The starting design is an 84-residue helical minibinder directed at the pyocin activator protein PrtN from Sphingomonadales.

Target sequence: MHINRLVERFLREQNLPPTKFGRLAARDPRLVLDMRMGREVRPEMEVKLRQYIASYHEAAAAERNKAA

Starting design: QSEPVRLQAMIQDLELTDEQYEFFRQQIKRFAQSRGSPAERRRMYLRIRRNIEAMQRVLEANKGKKGAKSKAAAAALAKLKAAA

The two are predicted to dock like this:
């Protein structure tokens, strides 16, 4: 999946403000606005963003397993 | 909301393949980075919006027809690329 699509889907699913995501995932509160304006995400940043989202889902899965 | 952000919002919820999404994203990027008179930039904006709307109509016309939707969307992309 394209990184821009992944991030936007994640924000909607988690009901996160774009600035909060940028701050937490990349230490850059303008990241999402820049992506929406067509700025390219560098490969190193793309990896970081994908890892943040994957880690978020893994933590959520681990929490469900504790309840089971 | 700036014009590039509005165009980006139009494609975000469409059932596009990654190839189709990238095509529109590159058009929006070129528009956002373009220089020109207000009239020239307005023409670029309207052209991109019409292209997105054309794809949107194809997807809506084939709603619920998974195979036909995929084929029609691919054909629409090919037509847009040929006109670009």
């Amino acid at each position: 999946m394209h990184i821009n699509r992944l991030v936007e889907r994640f924000l909607r699913e988690q009901n996160l403000p774009p600035t909060k995501f940028g701050r937490l995932a990349a230490r850059d509160p303008r990241l999402v606005l820049d992506m929406r304006m067509g700025r390219e995400v560098r490969p190193e940043m793309e990896v970081k963003l994908r890892q943040y989202i994957a880690s978020y889902h893994e933590a959520a899965a681990a929490e469900r397993n504790k309840a089971a | 909301q700036s014009e590039p952000v509005r165009l980006q919002a139009m494609i975000q919820d469409l059932e596009l393949t990654d190839e189709q999404y990238e095509f529109f994203r590159q058009q929006i990027k070129r528009f956002a980075q373009s220089r020109g008179s207000p009239a020239e930039r307005r023409r670029m904006y309207l052209r991109i919006r019409r292209n997105i709307e054309a794809m949107q109509r194809v997807l809506e016309a084939n709603k619920g027809k998974k195979g036909a939707k995929s084929k029609a969307a691919a054909a629409a992309l090919a037509k847009l690329k040929a006109a670009a």

All structures and changes in binding described here are computed, and none has been checked by experiment.

The binder meets the target with its first two helices. On helix 1, P4, V5 and Q8 rest against the patch formed by target R36 and M37, Q12 lies against target E8, and D13 forms a salt bridge with target R12. In the following loop, L16 makes a backbone hydrogen bond to target R5. On helix 2, D18, Y21 and E22 cover target M1, H2, N4 and R5. Further along, R25, Q26 and K29 gather around target E40, and A32 touches target M37. Each variant is compared with the baseline, the best design up to that point.

## Variant 1: A9F

As a result of A9F, the design gains predicted affinity for the target. The alanine on helix 1 has no steady partner, whereas phenylalanine reaches target R36. An aromatic ring can lie along an arginine side chain, which plausibly accounts for the gain, even though binder R25 stops packing against target H2. A9F enters the baseline.

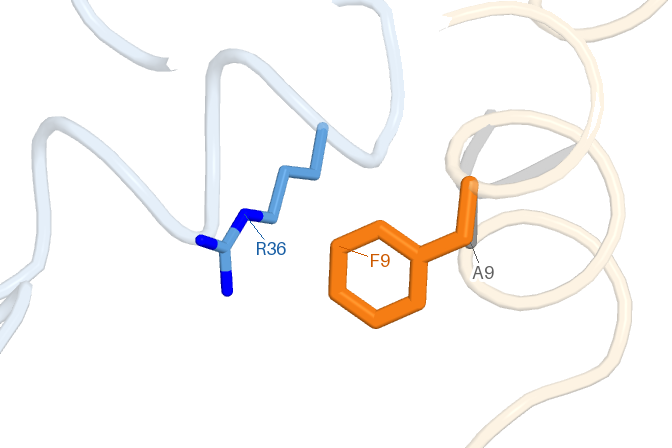
A9F beside target R36, with the old side chain in gray, the new one in orange and target residues in blue. Here and below, any dashes link polar atoms that lie close in one sampled model; a bond that most other predictions lack is treated as absent in the text.

## Variant 2: S70A

S70A leaves predicted binding essentially unchanged. The position is on helix 4, where neither serine nor alanine makes a lasting contact with the target. The substitution is not carried forward.

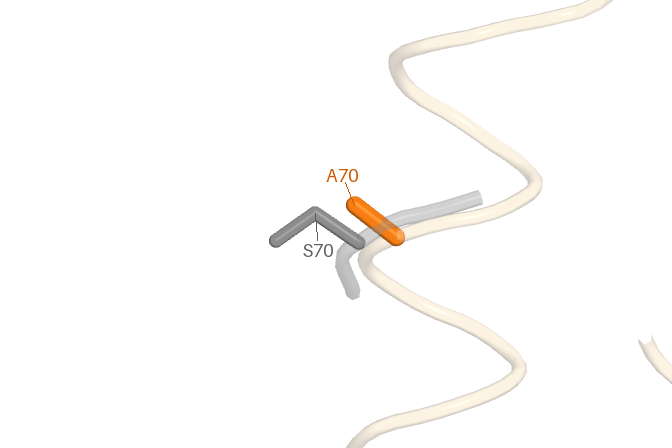
S70A, with no target residue near enough to be drawn.

## Variant 3: F9Q

The F9Q variant is predicted to bind the target worse. Glutamine only grazes target R36, where the ring lay against it. A flexible polar side chain appears to be a poor replacement for that broad surface, and F9 stays.

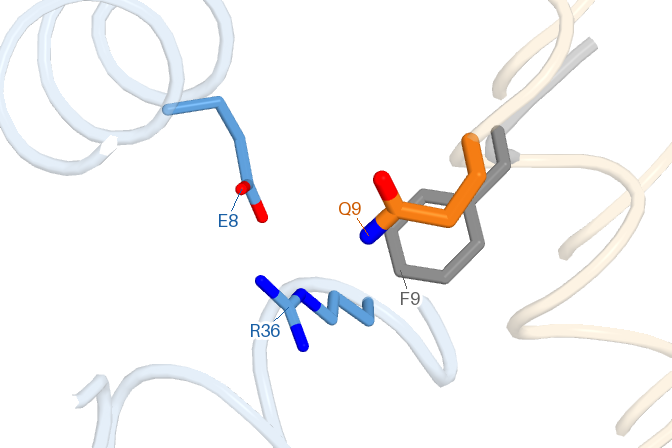
F9Q with target E8 and R36.

## Variant 4: R25H

R25H is expected to bind far more loosely than the baseline. On helix 2, the arginine donates a hydrogen bond to target H2 and forms a salt bridge with target E40. Histidine is shorter and mostly neutral, so it probably cannot serve both partners. The variant has no reliably modelled placement on the target, which leaves its contacts unknown. R25 is kept.

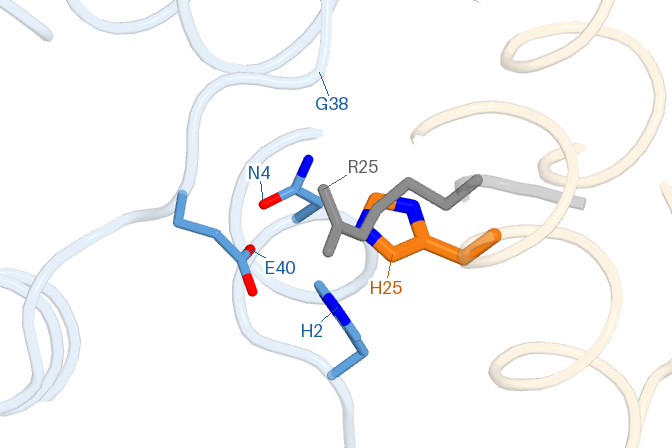
R25H with target H2, N4, G38 and E40.

## Variant 5: Q26Y

For Q26Y, the prediction is much worse binding. The glutamine on helix 2 hydrogen bonds to target E40. A bulky, rigid tyrosine may be unable to reproduce that geometry, but the modelled complex is too uncertain to show what it does. The baseline retains Q26.

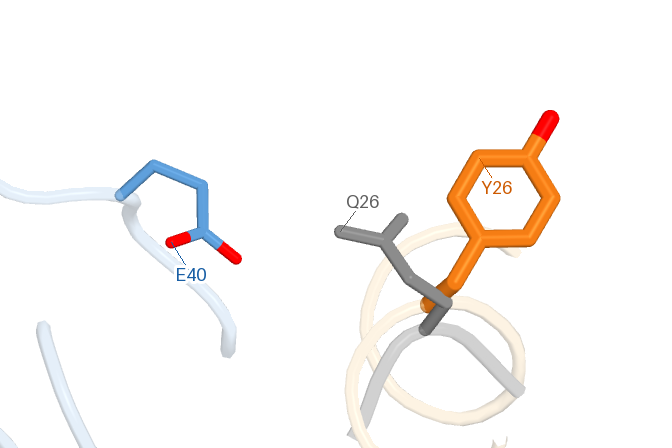
Q26Y with target E40.

## Variant 6: D18A

With D18A, the design binds the target less well in the model. Early in helix 2, the aspartate sits against target M1 and H2, hydrogen bonds to the H2 backbone and pairs with the charge of target R5. Alanine does none of this. Binder Y21 also loses target N4, and binder E22 loses its hydrogen bond to target H2. New contacts from binder Q12 to target R5 and binder R25 to target H2 apparently do not compensate, and D18 stays.

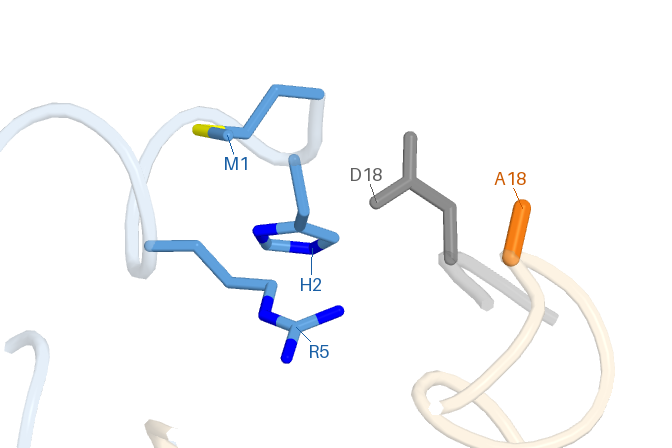
D18A with target M1, H2 and R5.

## Variant 7: V5Y

As a result of V5Y, a large amount of predicted affinity is lost. In the baseline, this helix 1 valine rests against target R36. Tyrosine may be too large for the space, although the variant cannot be positioned with enough confidence to confirm crowding. V5 is retained.

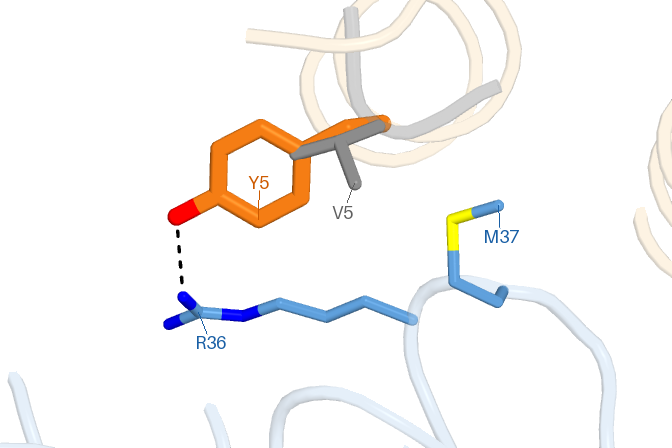
V5Y with target R36 and M37.

## Variant 8: F9D

F9D greatly weakens predicted binding. The packing against target R36 disappears, and aspartate forms no steady contact despite its complementary charge. Together with the alanine and glutamine results, this suggests that position 9 benefits from reach and nonpolar surface more than from polarity. The baseline is unchanged.

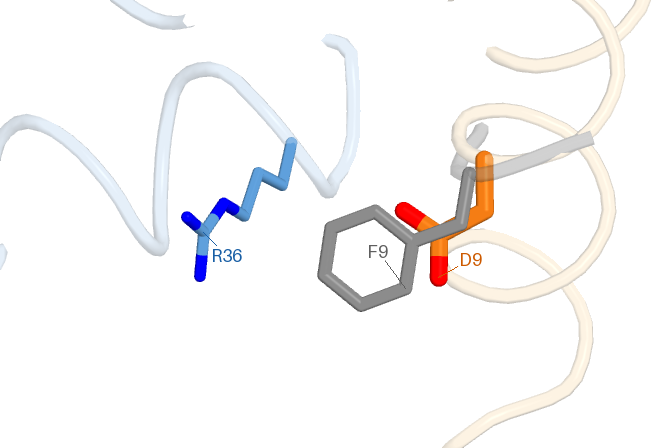
F9D with target R36.

## Variant 9: D18T/Q26N

The D18T/Q26N variant is predicted to bind the target far worse. Threonine removes the charge that pairs with target R5, and asparagine shortens the side chain that reaches target E40. Either helix 2 substitution could be responsible, and no dependable structure is available to show their contacts. Neither is adopted.

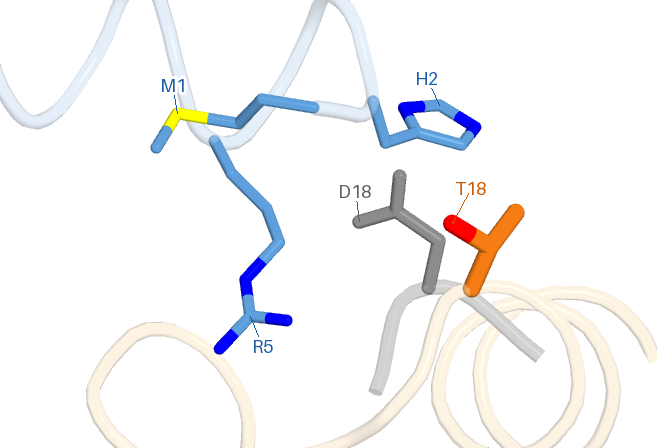
The D18T substitution with target M1, H2 and R5.

## Variant 10: Q12L

Q12L is expected to bind more tightly than the baseline. Glutamine at this helix 1 position touches only target E8. Leucine lies against target R5, E8 and R9 and makes a backbone hydrogen bond to R9. These charged residues have hydrocarbon stems, which probably offer leucine a suitable surface. Elsewhere, binder R25 gains contact with target N4, while binder F9 loses its packing against target R36. Q12L joins A9F in the baseline.

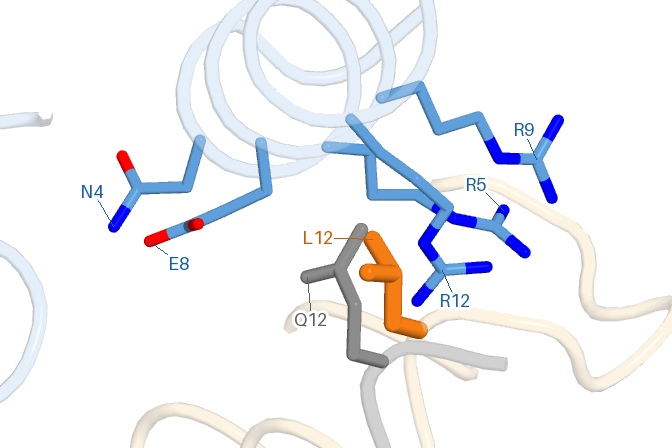
Q12L with target N4, R5, E8, R9 and R12.

## Variant 11: K66P

For K66P, the prediction is no appreciable difference in binding. Neither residue engages the target from this helix 4 position. Proline can disrupt a helix, but any such effect does not seem to reach the interface. The baseline keeps K66.

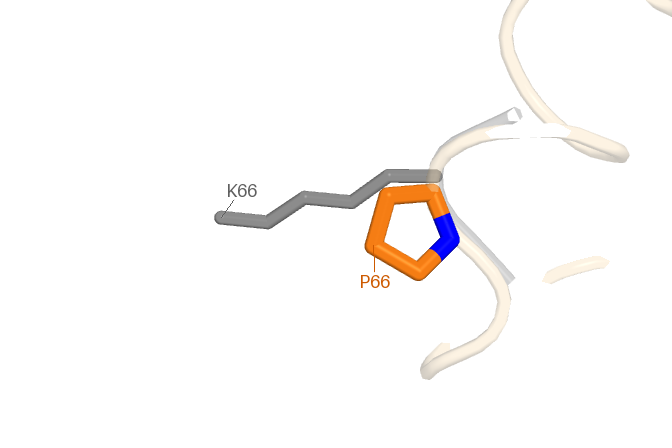
K66P, with no target residue within drawing range.

## Variant 12: Q8N/D18A

With Q8N/D18A, modelled binding is far worse. On helix 1, asparagine preserves the glutamine's hydrogen bond to the backbone of target R36, while alanine at position 18 again gives up target M1 and H2. Binder L12 gains a backbone hydrogen bond to target R5, and binder R25 loses target N4. D18A was unfavorable alone on the earlier baseline and probably contributes, but the share due to Q8N is unresolved. Both are discarded.

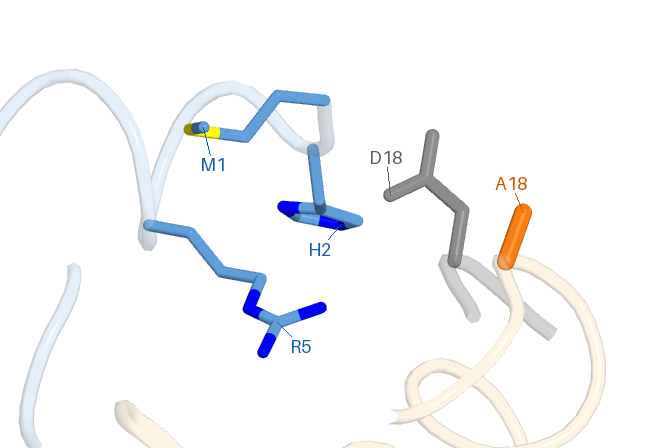
The D18A substitution of this variant with target M1, H2 and R5.

## Variant 13: Q8E

As a result of Q8E, predicted affinity falls sharply. The glutamine amide can donate a hydrogen bond to the backbone of target R36, which a carboxylate cannot. The new glutamate merely brushes target E8, whose like charge may repel it.

The interface also shifts. Binder D18 loses target M1 and its bond to the H2 backbone, and binder R25 trades target N4 for the backbone of target M35. Binder L12 and Q33 pick up target R12 and the G38 backbone, respectively. Q8E is not carried forward.

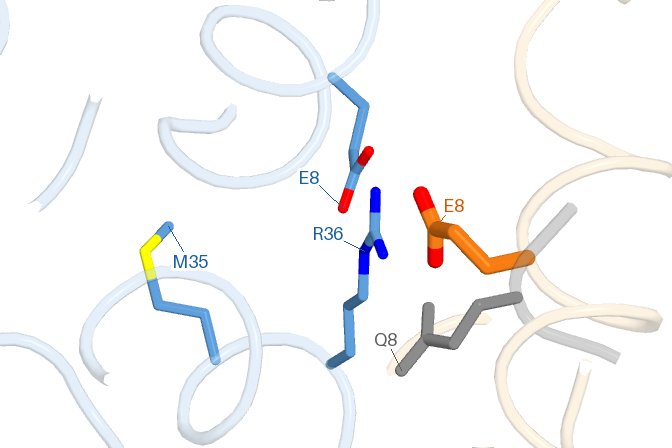
Binder Q8E with target E8, M35 and R36.

## Variant 14: Y21S/R25Y

Y21S/R25Y weakens predicted binding. On helix 2, Y21 covers target H2, N4 and R5, whereas serine hardly reaches H2 and R5. The new tyrosine at position 25 takes over that patch but lacks the arginine's hydrogen bond to target H2 and salt bridge with target E40. Contacts of binder I11, L12 and L16 also rearrange around target R5. The relocated ring apparently does not make up for what is removed, although the substitutions cannot be judged separately. Neither is kept.

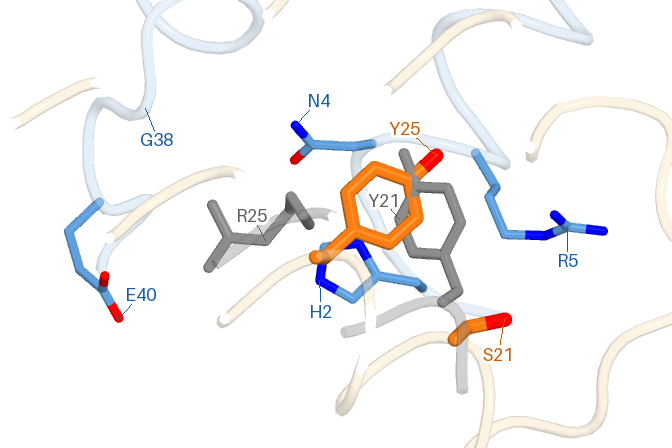
Y21S/R25Y with target H2, N4, R5, G38 and E40.

## Variant 15: Q8Y/Y21F

The Q8Y/Y21F variant is predicted to bind the target far better. Tyrosine at position 8 gives up the bond to the target R36 backbone, but it hydrogen bonds to target N4 and E8 and packs against target E8 and R36. Phenylalanine at position 21 keeps target H2, N4 and R5, so that packing does not need the hydroxyl.

Nearby, binder F9 regains target R36, V5 moves from target R36 to M37, and R25 bonds to the backbone of target G38. Binder L12 loses its packing against target R5 and its bond to target R9. The contacts change more at position 8 than at 21, but neither substitution is tested alone. Both enter the baseline.

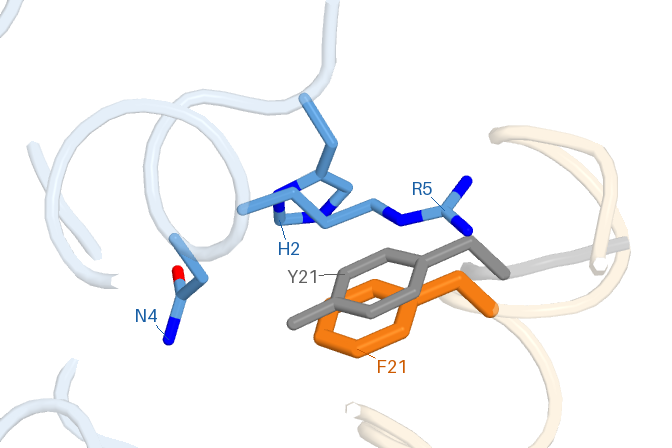
The Y21F substitution with target H2, N4 and R5.

## Variant 16: Y8A

Y8A is expected to bind much more loosely than the baseline. Alanine still touches target R36 but loses target N4 and E8, and the salt bridge between binder D13 and target R12 also goes. New packing by binder V5, L12 and R25 does not appear to offset this. Because F21 is unchanged, the comparison shows that Y8 matters greatly in this design, probably through both its ring and its hydroxyl. Y8 stays.

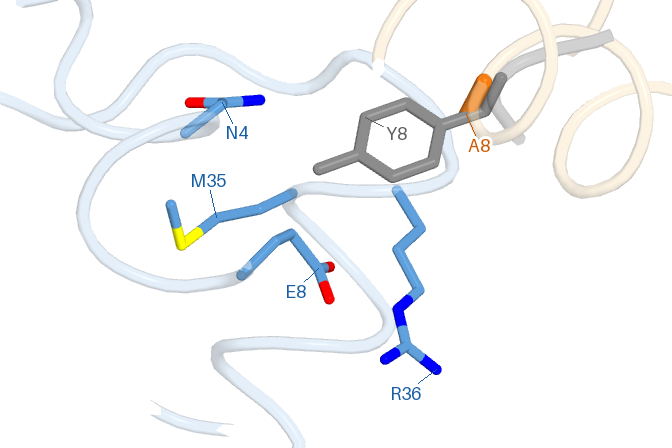
Y8A with target N4, E8, M35 and R36.

## Variant 17: A39E

For A39E, predicted binding is about the same. Neither alanine nor glutamate holds a target contact from helix 3. Binder Y8 adds packing against target N4 without evident benefit, and the substitution is not adopted.

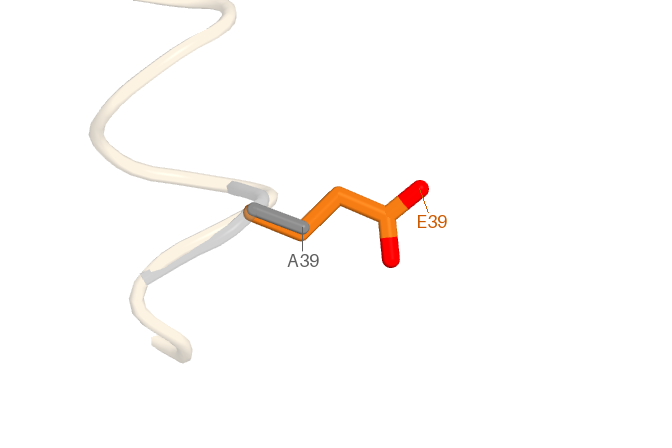
A39E, with no target residue close enough to appear.

## The final design and what the target favors

The best design is A9F/Q12L/Q8Y/Y21F. It has a confidently modelled interface and is predicted to bind far better than the starting design.

Final design: QSEPVRLYFMILDLELTDEQFEFFRQQIKRFAQSRGSPAERRRMYLRIRRNIEAMQRVLEANKGKKGAKSKAAAAALAKLKAAA

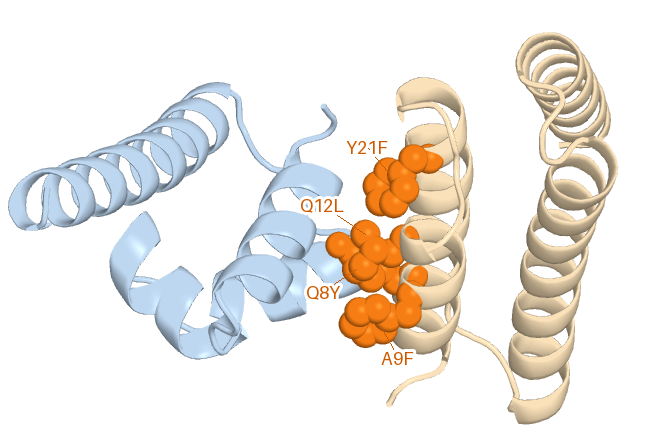
The final complex, with the target in pale blue, the binder in pale orange and side chains that differ from the start as orange spheres.

On helix 1, the predictions favor aromatic and nonpolar side chains that lie against the target's long charged residues. These are tyrosine at position 8, which combines packing with hydrogen bonds to target N4 and E8, phenylalanine at 9 against target R36, and leucine at 12 against target E8 and R12. Compact P4 and V5 cover target M37, and D13 pairs with target R12.

On helix 2, they favor keeping the polar network. Aspartate at 18 engages target M1, H2 and R5, while arginine at 25 and glutamine at 26 hold target E40 alongside the untested K29. An aromatic ring at 21 covers target H2, N4 and R5.

The predictions argue against acidic residues at binder positions 8 and 9, glutamine at 9, alanine at 8 or 18, tyrosine at 5 or 26, and histidine at 25. The substitutions tried on helices 3 and 4, which make no steady target contact, offer no predicted gain.